# Fitting a minibinder to a beta-lactamase repressor-like protein

The target, a Planctomycetia protein similar to the beta-lactamase repressor, poses a problem of mixed chemistry. Its site combines helices bearing exposed aromatic, nonpolar and charged side chains with a strand and loop carrying arginines. A binder must cover the nonpolar surface while finding partners for the polar groups it takes out of water.

Target sequence, possibly one domain of the protein: MTLPGSEMTRSAVPSPTDVELQILRILWANGSCGVGVIHEHLHREKGTNYSTTMKMLSVMLGKGLVKRNETQRPHLYRAAWSRERMGKGLLKDLATKVFEGSVSSLVLNALSNSKASQSDIEEIRQILTEMENRSDE

Starting 63-residue minibinder: MSDLEYSLDDLEEFLDYERKRHENDPSYTDADLLRAVDEVYAENFGKHPQYAAAYERFRRRFQ

Backbone model:
């Protein structure tokens, strides 16, 4: 398989902290939000004050984790990366940095550590079966 | 957006948020509101002297 170097460079996602990821989950669920809405969610979960939420969003803006629409007040933040793209990027980074590029090691470790339900296991089995059928051709 | 990812519009947003949150609380005074705004300013802008003059103008609303 050929991987263009420019794709790897452009597809490297910033690595969010746990609280930054929590903010991203709020944005993925609610769409574009002002600081007040984001603060309400964080305050309920962690007791975070408004000023701390402002600081985190400012840092995330500089890191490229969020984008801001400043054409009106309130300023609206949105996730810069979809949930899917962020997840793929973080998995790729983990595979590279911890598992030395071994996808099988990554998957085995994930399955060893998870308490997957029976439906999760069946879904994974179907995915593997589909992958085997495609590669037979 | 230069070195800071904030503007005084962010203080306006906070002011709007704080007023709405306390709109049914007659014990919440303009002095309480100013204290809250001063704290947000200090934590998020106060290390950046380029905002000082604009914040002094912003603060005069409460006088």
């Amino acid at each position: 398989m050929t991987l263009p170097g420019s794709e790897m460079t452009r597809s490297a996602v910033p690595s969010p902290t746990d609280v930054e990821l929590q903010i991203l989950r709020i944005l993925w669920a609610n769409g574009s939000c002002g600081v007040g809405v984001i603060h309400e969610h964080l305050h309920r979960e962690k007791g975070t004050n408004y000023s701390t939420t402002m600081k985190m969003l400012s840092v995330m803006l500089g890191k490229g984790l969020v984008k801001r629409n400043e054409t009106q007040r309130p300023h609206l933040y949105r996730a810069a990366w979809s949930r899917e793209r962020m997840g793929k990027g973080l998995l790729k980074d983990l595979a590279t940095k911890v598992f030395e590029g071994s996808v099988s090691s990554l998957v085995l470790n994930a399955l060893s550590n998870s308490k997957a339900s029976q439906s999760d296991i069946e879904e994974i089995r179907q995915i593997l079966t589909e992958m085997e059928n495609r590669s037979d051709e | 957006m230069s070195d800071l990812e904030y503007s005084l519009d962010d203080l306006e947003e906070f002011l709007d948020y704080e007023r709405k949150r306390h709109e049914n609380d007659p014990s919440y005074t303009d002095a309480d509101l100013l204290r809250a705004v001063d704290e947000v300013y200090a934590e998020n802008f106060g290390k950046h002297p380029q905002y000082a003059a604009a914040y002094e103008r912003f603060r005069r609303r409460f006088q």

All structures here are computed, and each outcome is a model's assessment of the interface rather than a measurement.

Initially, the binder's first helix sets Glu13 against the target loop of Arg73, Pro74 and His75, and Phe14 and Tyr17 against target Tyr50. Binder Tyr6, in the preceding loop, and Asn44, in the second helix, both meet target Met54. Each trial mutates the parent sequence, the best design so far, and is compared with it.

## Trial 1: Asn24→Arg

Predicted affinity rises sharply with Asn24→Arg. Neither side chain at this first-helix position holds a steady contact with the target, so direct contacts do not explain the gain. Elsewhere, binder Asp9 and Glu43 form new salt bridges with target Arg73 and Lys55, respectively, suggesting an indirect effect. Arg24 is carried forward.

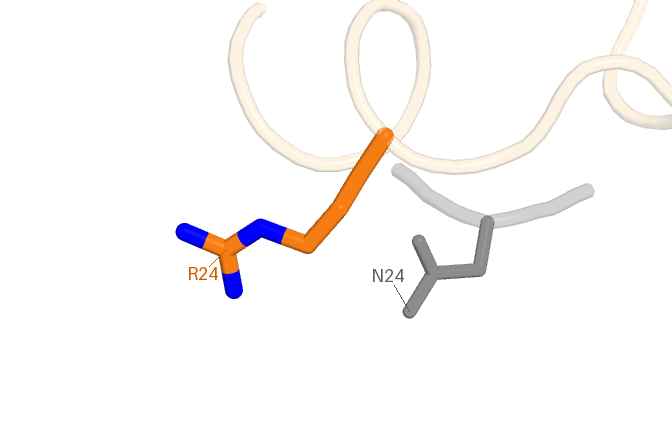
Asn24→Arg, with the old binder laid onto the new pose, the old side chain gray and the new one orange; target residues, blue in close-ups, are too distant to appear. In every panel, a dashed line is a polar contact in that particular model; the text counts only contacts that most of the models share.

## Trial 2: Asp9→Glu

Asp9→Glu is predicted to impair binding. The longer side chain still touches target Arg73 and His75 but loses the aspartate's salt bridge to Arg73. Although binder Asp10 and Glu12 gain salt bridges, the shorter acid seems to place its charge better, and Asp9 stays.

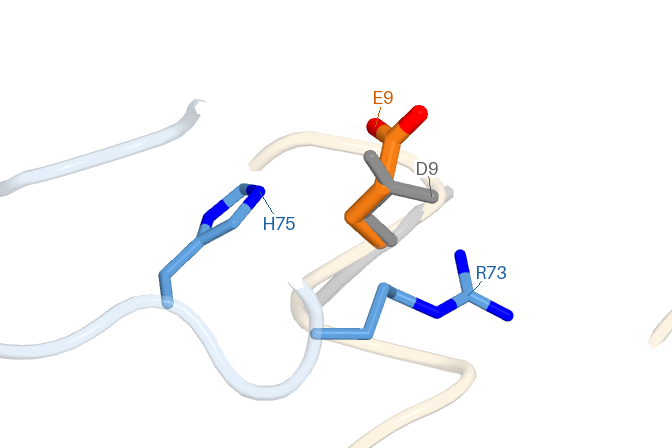
Asp9→Glu beside target Arg73 and His75.

## Trial 3: Asp10→Glu + Phe14→Ala

The calculation strongly disfavors Asp10→Glu + Phe14→Ala. Binder Glu10 rests against target His75, which Asp10 only grazed, and Ala14 still meets target Tyr50. However, the binder shifts, and its Glu13 loses a hydrogen bond to the His75 backbone. A methyl group covers much less surface than a phenyl ring, but either mutation could be responsible, and neither is kept.

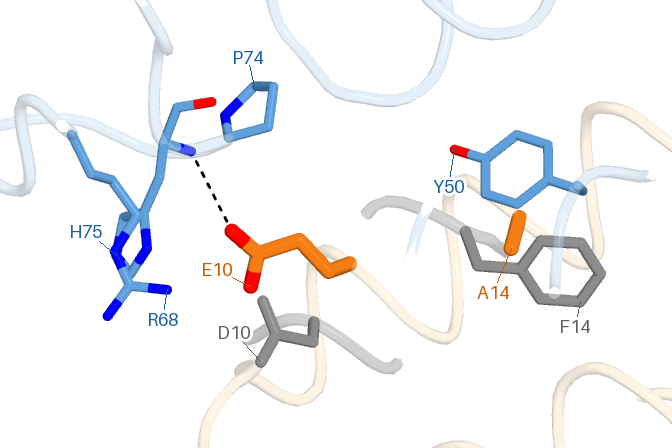
Asp10→Glu + Phe14→Ala with target Tyr50, Arg68, Pro74 and His75.

## Trial 4: Glu13→Ala + Tyr17→Leu

With Glu13→Ala + Tyr17→Leu, predicted affinity falls steeply. The variant cannot be placed reliably, so only the parent's contacts offer clues. There, binder Glu13 hydrogen-bonds to the target His75 backbone, while Tyr17 lies across target Gly36, His39, Glu40 and Tyr50 and hydrogen-bonds to Glu40. Neither replacement side chain can form such bonds, and both are dropped.

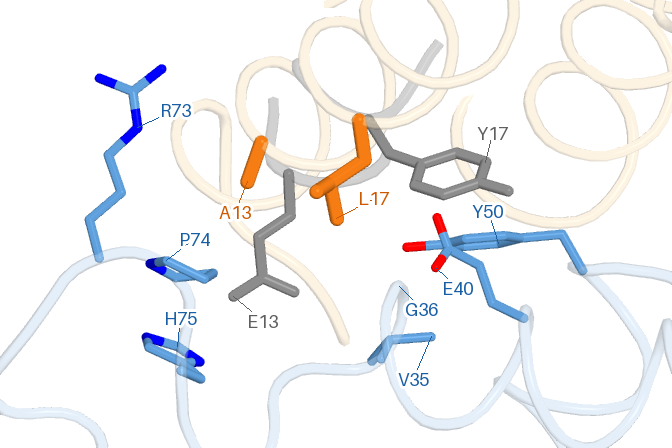
Glu13→Ala + Tyr17→Leu amid target residues including Gly36, Glu40, Tyr50 and His75.

## Trial 5: Glu13→His

Glu13→His alone is predicted to be very harmful, and no trustworthy pose emerges. A bulky, mostly neutral imidazole is probably a poor substitute for a carboxylate that accepts a backbone hydrogen bond beside the target's positive Arg73. The parent sequence stands.

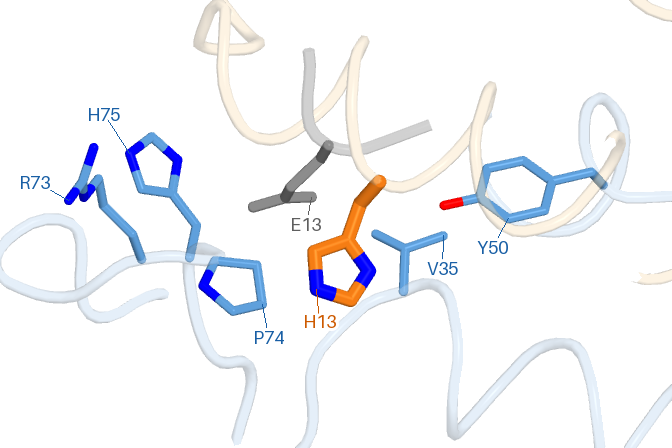
Glu13→His near target Arg73, Pro74 and His75.

## Trial 6: Asp10→Pro

Asp10→Pro is heavily disfavored by the calculation and is discarded. Binder Asp10 only brushes target Arg68 and His75, yet the variant has no dependable placement. Proline lacks the amide hydrogen used in helical bonding, so it may distort the binder's first helix.

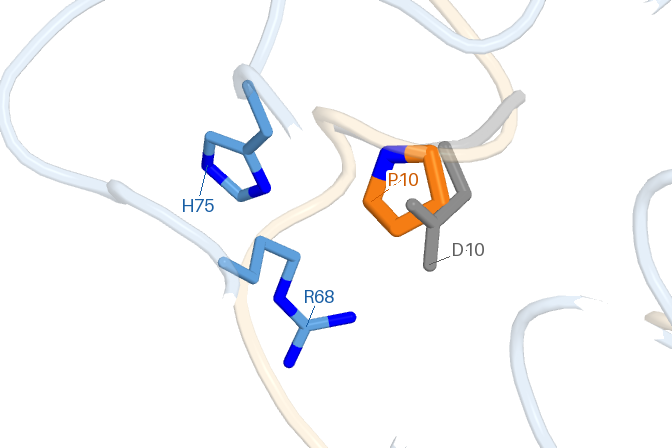
Asp10→Pro with target Arg68 and His75.

## Trial 7: Tyr6→Glu

A large fall in predicted affinity follows Tyr6→Glu. The parent's ring lies against target Met54, a favorable pairing of an aromatic group with a thioether. The variant's pose is uncertain, but a charged carboxylate would presumably cover methionine poorly. Tyr6 is retained.

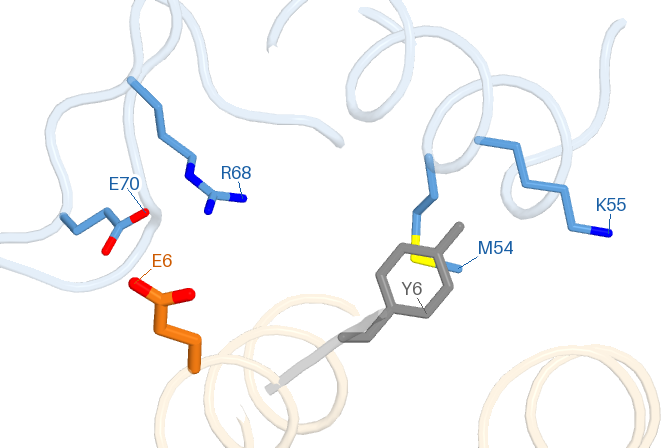
Tyr6→Glu laid onto the parent's pose, with target Met54, Lys55, Arg68 and Glu70.

## Trial 8: Glu13→Ser + Val40→Ser

Together, Glu13→Ser + Val40→Ser are predicted to impair binding severely. Binder Ser40 gains a hydrogen bond to target Ser51, but Ser13 scarcely reaches the target loop, and binder Asp9 bonds to the His75 backbone instead. Losing the acid at position 13 is a plausible cause, given trial 5, although Ser40 may contribute. Both are set aside.

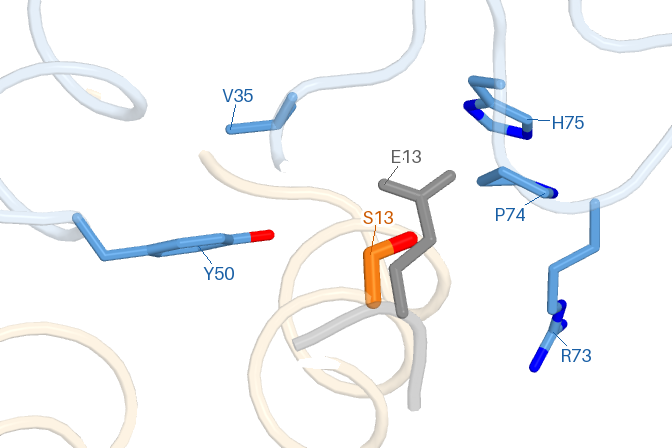
Glu13→Ser with target Tyr50, Arg73, Pro74 and His75.

## Trial 9: Asp10→Tyr

Predicted affinity drops markedly with Asp10→Tyr, and the binder's position becomes unreliable. A large ring may fit poorly near target Arg68 and His75, and, like proline, it removes a negative charge beside the arginine. Asp10 remains.

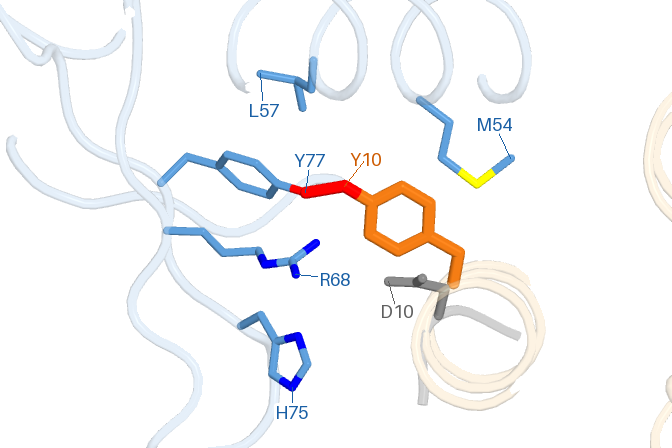
Asp10→Tyr among target Met54, Leu57, Arg68, His75 and Tyr77.

## Trial 10: Asn44→Glu

Asn44→Glu is predicted to be harmful. The glutamate forms a salt bridge with target Lys55 but gives up the asparagine's hydrogen bond to Ser51 and its contact with Met54. The new charge pair apparently does not repay those losses, so Asn44 stays.

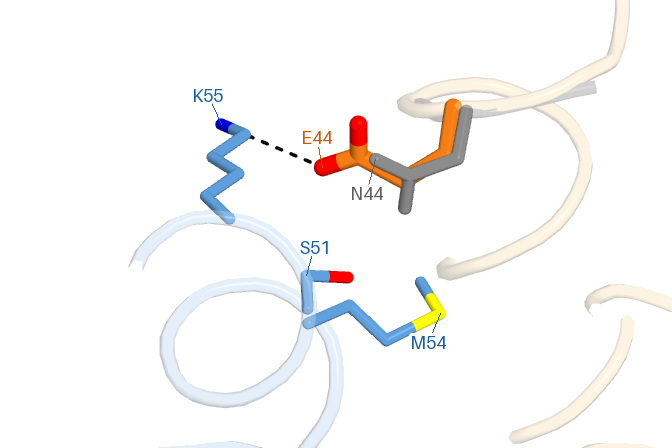
Asn44→Glu facing target Ser51, Met54 and Lys55.

## Trial 11: Leu4→Ile + Glu12→Gly

The calculation favors Leu4→Ile + Glu12→Gly. Binder Leu4 had no lasting contact, whereas Ile4 settles against target Lys55 and Ser58. Gly12 surrenders most of the glutamate's contact with target Arg73. The added packing may outweigh that loss, but the two effects are not separated. Both mutations join Arg24 in the parent sequence.

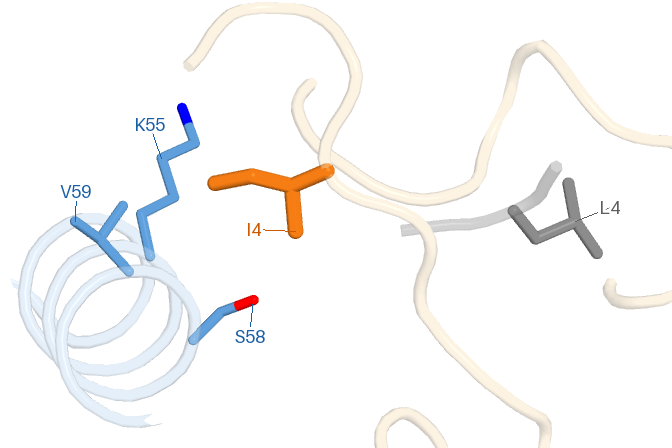
Leu4→Ile, with the old binder laid onto the new pose, beside target Lys55, Ser58 and Val59.

## Trial 12: Asp10→Glu + Phe14→Trp

Asp10→Glu + Phe14→Trp is predicted to impair binding greatly, and yields no reliable pose. An indole may be too large where binder Phe14 meets target Tyr50. However, this trial shares Glu10 with trial 3, so the longer acid could account for both results. Neither mutation is adopted.

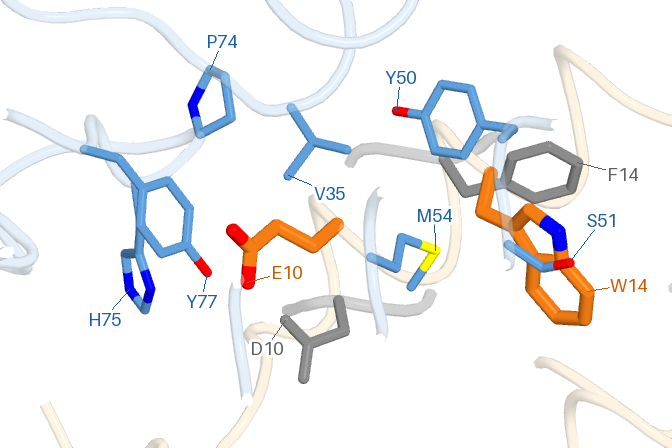
Asp10→Glu + Phe14→Trp with target residues including Tyr50, Met54 and His75.

## Trial 13: Arg24→Asn + Ser27→Gly

Predicted affinity falls a long way with Arg24→Asn + Ser27→Gly. In the current parent, binder Arg24 forms a salt bridge with target Glu40. That bridge disappears, as does the one from binder Glu43 to target Lys55, while position 27 makes no steady contact in either form. The result mirrors trial 1, although glycine could also loosen the binder's loop. Arg24 and Ser27 are kept.

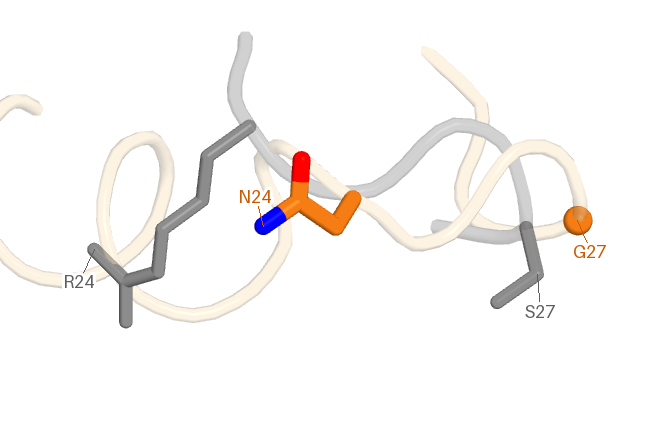
Arg24→Asn + Ser27→Gly, with the old binder laid onto the new pose and no target residue near enough to draw.

## Trial 14: Glu13→Asp

Glu13→Asp is predicted to improve binding. Aspartate preserves the contact with target Pro74 and the hydrogen bond to the His75 backbone, and adds a salt bridge with Arg73. Unlike alanine, histidine or serine, it keeps the negative charge, and its shorter reach seems to suit the loop better than glutamate's. Asp13 enters the parent sequence.

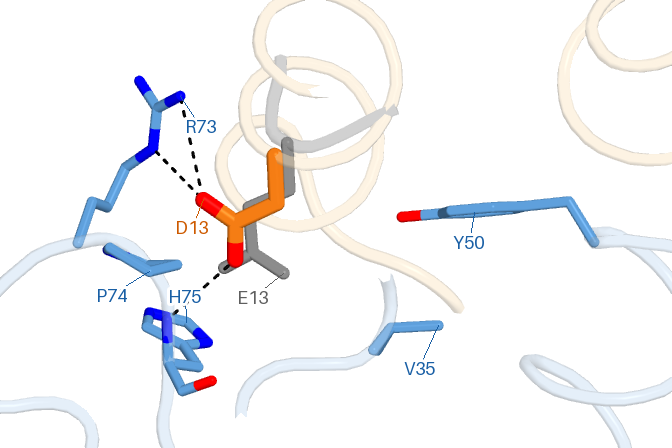
Glu13→Asp beside target Arg73, Pro74 and His75.

## Trial 15: Asn44→Tyr

Asn44→Tyr is strongly disfavored by the calculation. The ring touches target Ser51 and Met54, but binder positions 43 and 44 both lose their hydrogen bonds to Ser51, and Ile4 leaves target Lys55. As with glutamate here, the loss suggests that the compact amide's bond to Ser51 matters. The parent sequence is unchanged.

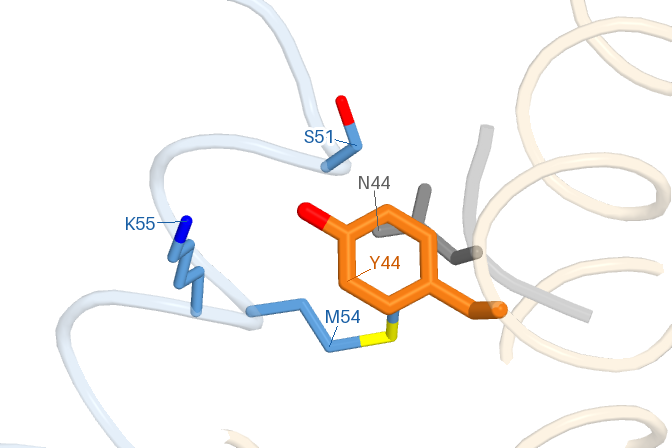
Asn44→Tyr with target Ser51, Met54 and Lys55.

## Trial 16: Asp13→Gln + Val40→Leu

Asp13→Gln + Val40→Leu lowers predicted affinity. Binder Gln13 hydrogen-bonds to the backbone of target Val35 and His75, and Leu40 reaches target Tyr50, Ser51 and Met54. Yet position 13 loses its salt bridge to target Arg73, and binder Asp10 its bridge to Arg68. The added contacts seem not to replace this charge pairing, though neither mutation is tested alone. Both are dropped.

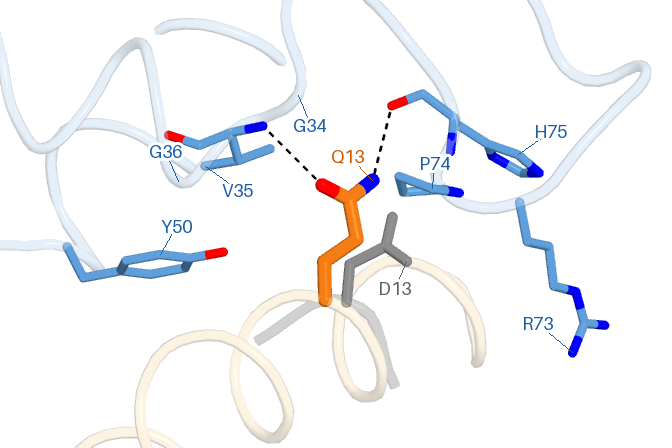
Asp13→Gln with target residues including Val35, Arg73, Pro74 and His75.

## Leu4→Ile + Glu12→Gly + Glu13→Asp + Asn24→Arg

The best design overall comes from trial 14 and is predicted to bind far better than the start, with a confidently modelled interface.

Final sequence: MSDIEYSLDDLGDFLDYERKRHERDPSYTDADLLRAVDEVYAENFGKHPQYAAAYERFRRRFQ

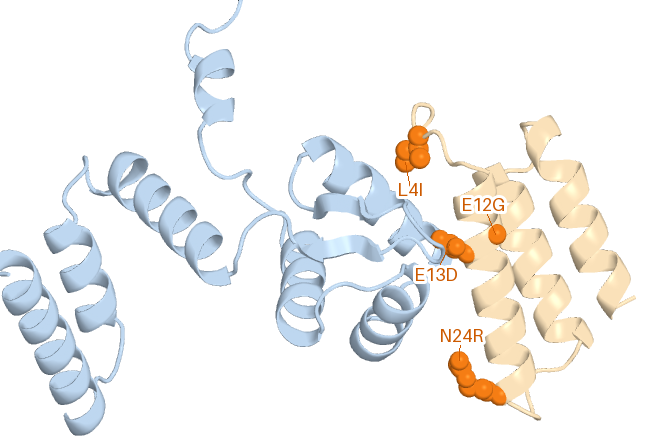
The final complex, with the target pale blue, the binder pale orange and side chains that differ from the start as orange spheres.

## What this target wants from a binder

The predictions favor short acids along the binder's first helix, facing the target's basic edge. Binder Asp13 is central, pairing with target Arg73 while bonding to the His75 backbone. Binder Asp9, Asp10 and Asp16 support it by engaging target His75, Arg68 and Arg73, respectively.

The favored designs also keep aromatic cover, with binder Tyr6 on target Met54 and binder Phe14 and Tyr17 on target Tyr50, although those last two rings were changed only in paired mutations. On the second helix, the predictions prefer the small amide of Asn44 at target Ser51, with binder Glu43 pairing with target Lys55. Arginine is favored at binder position 24, and Ile4 and Gly12 are favored as a pair.

The calculation argues against removing the charge at binder position 13, lengthening Asp9, placing proline or tyrosine at position 10, exchanging Tyr6 for an acid, or enlarging Asn44. At this site, well-placed charges and hydrogen bonds appear to count for more than added contact alone.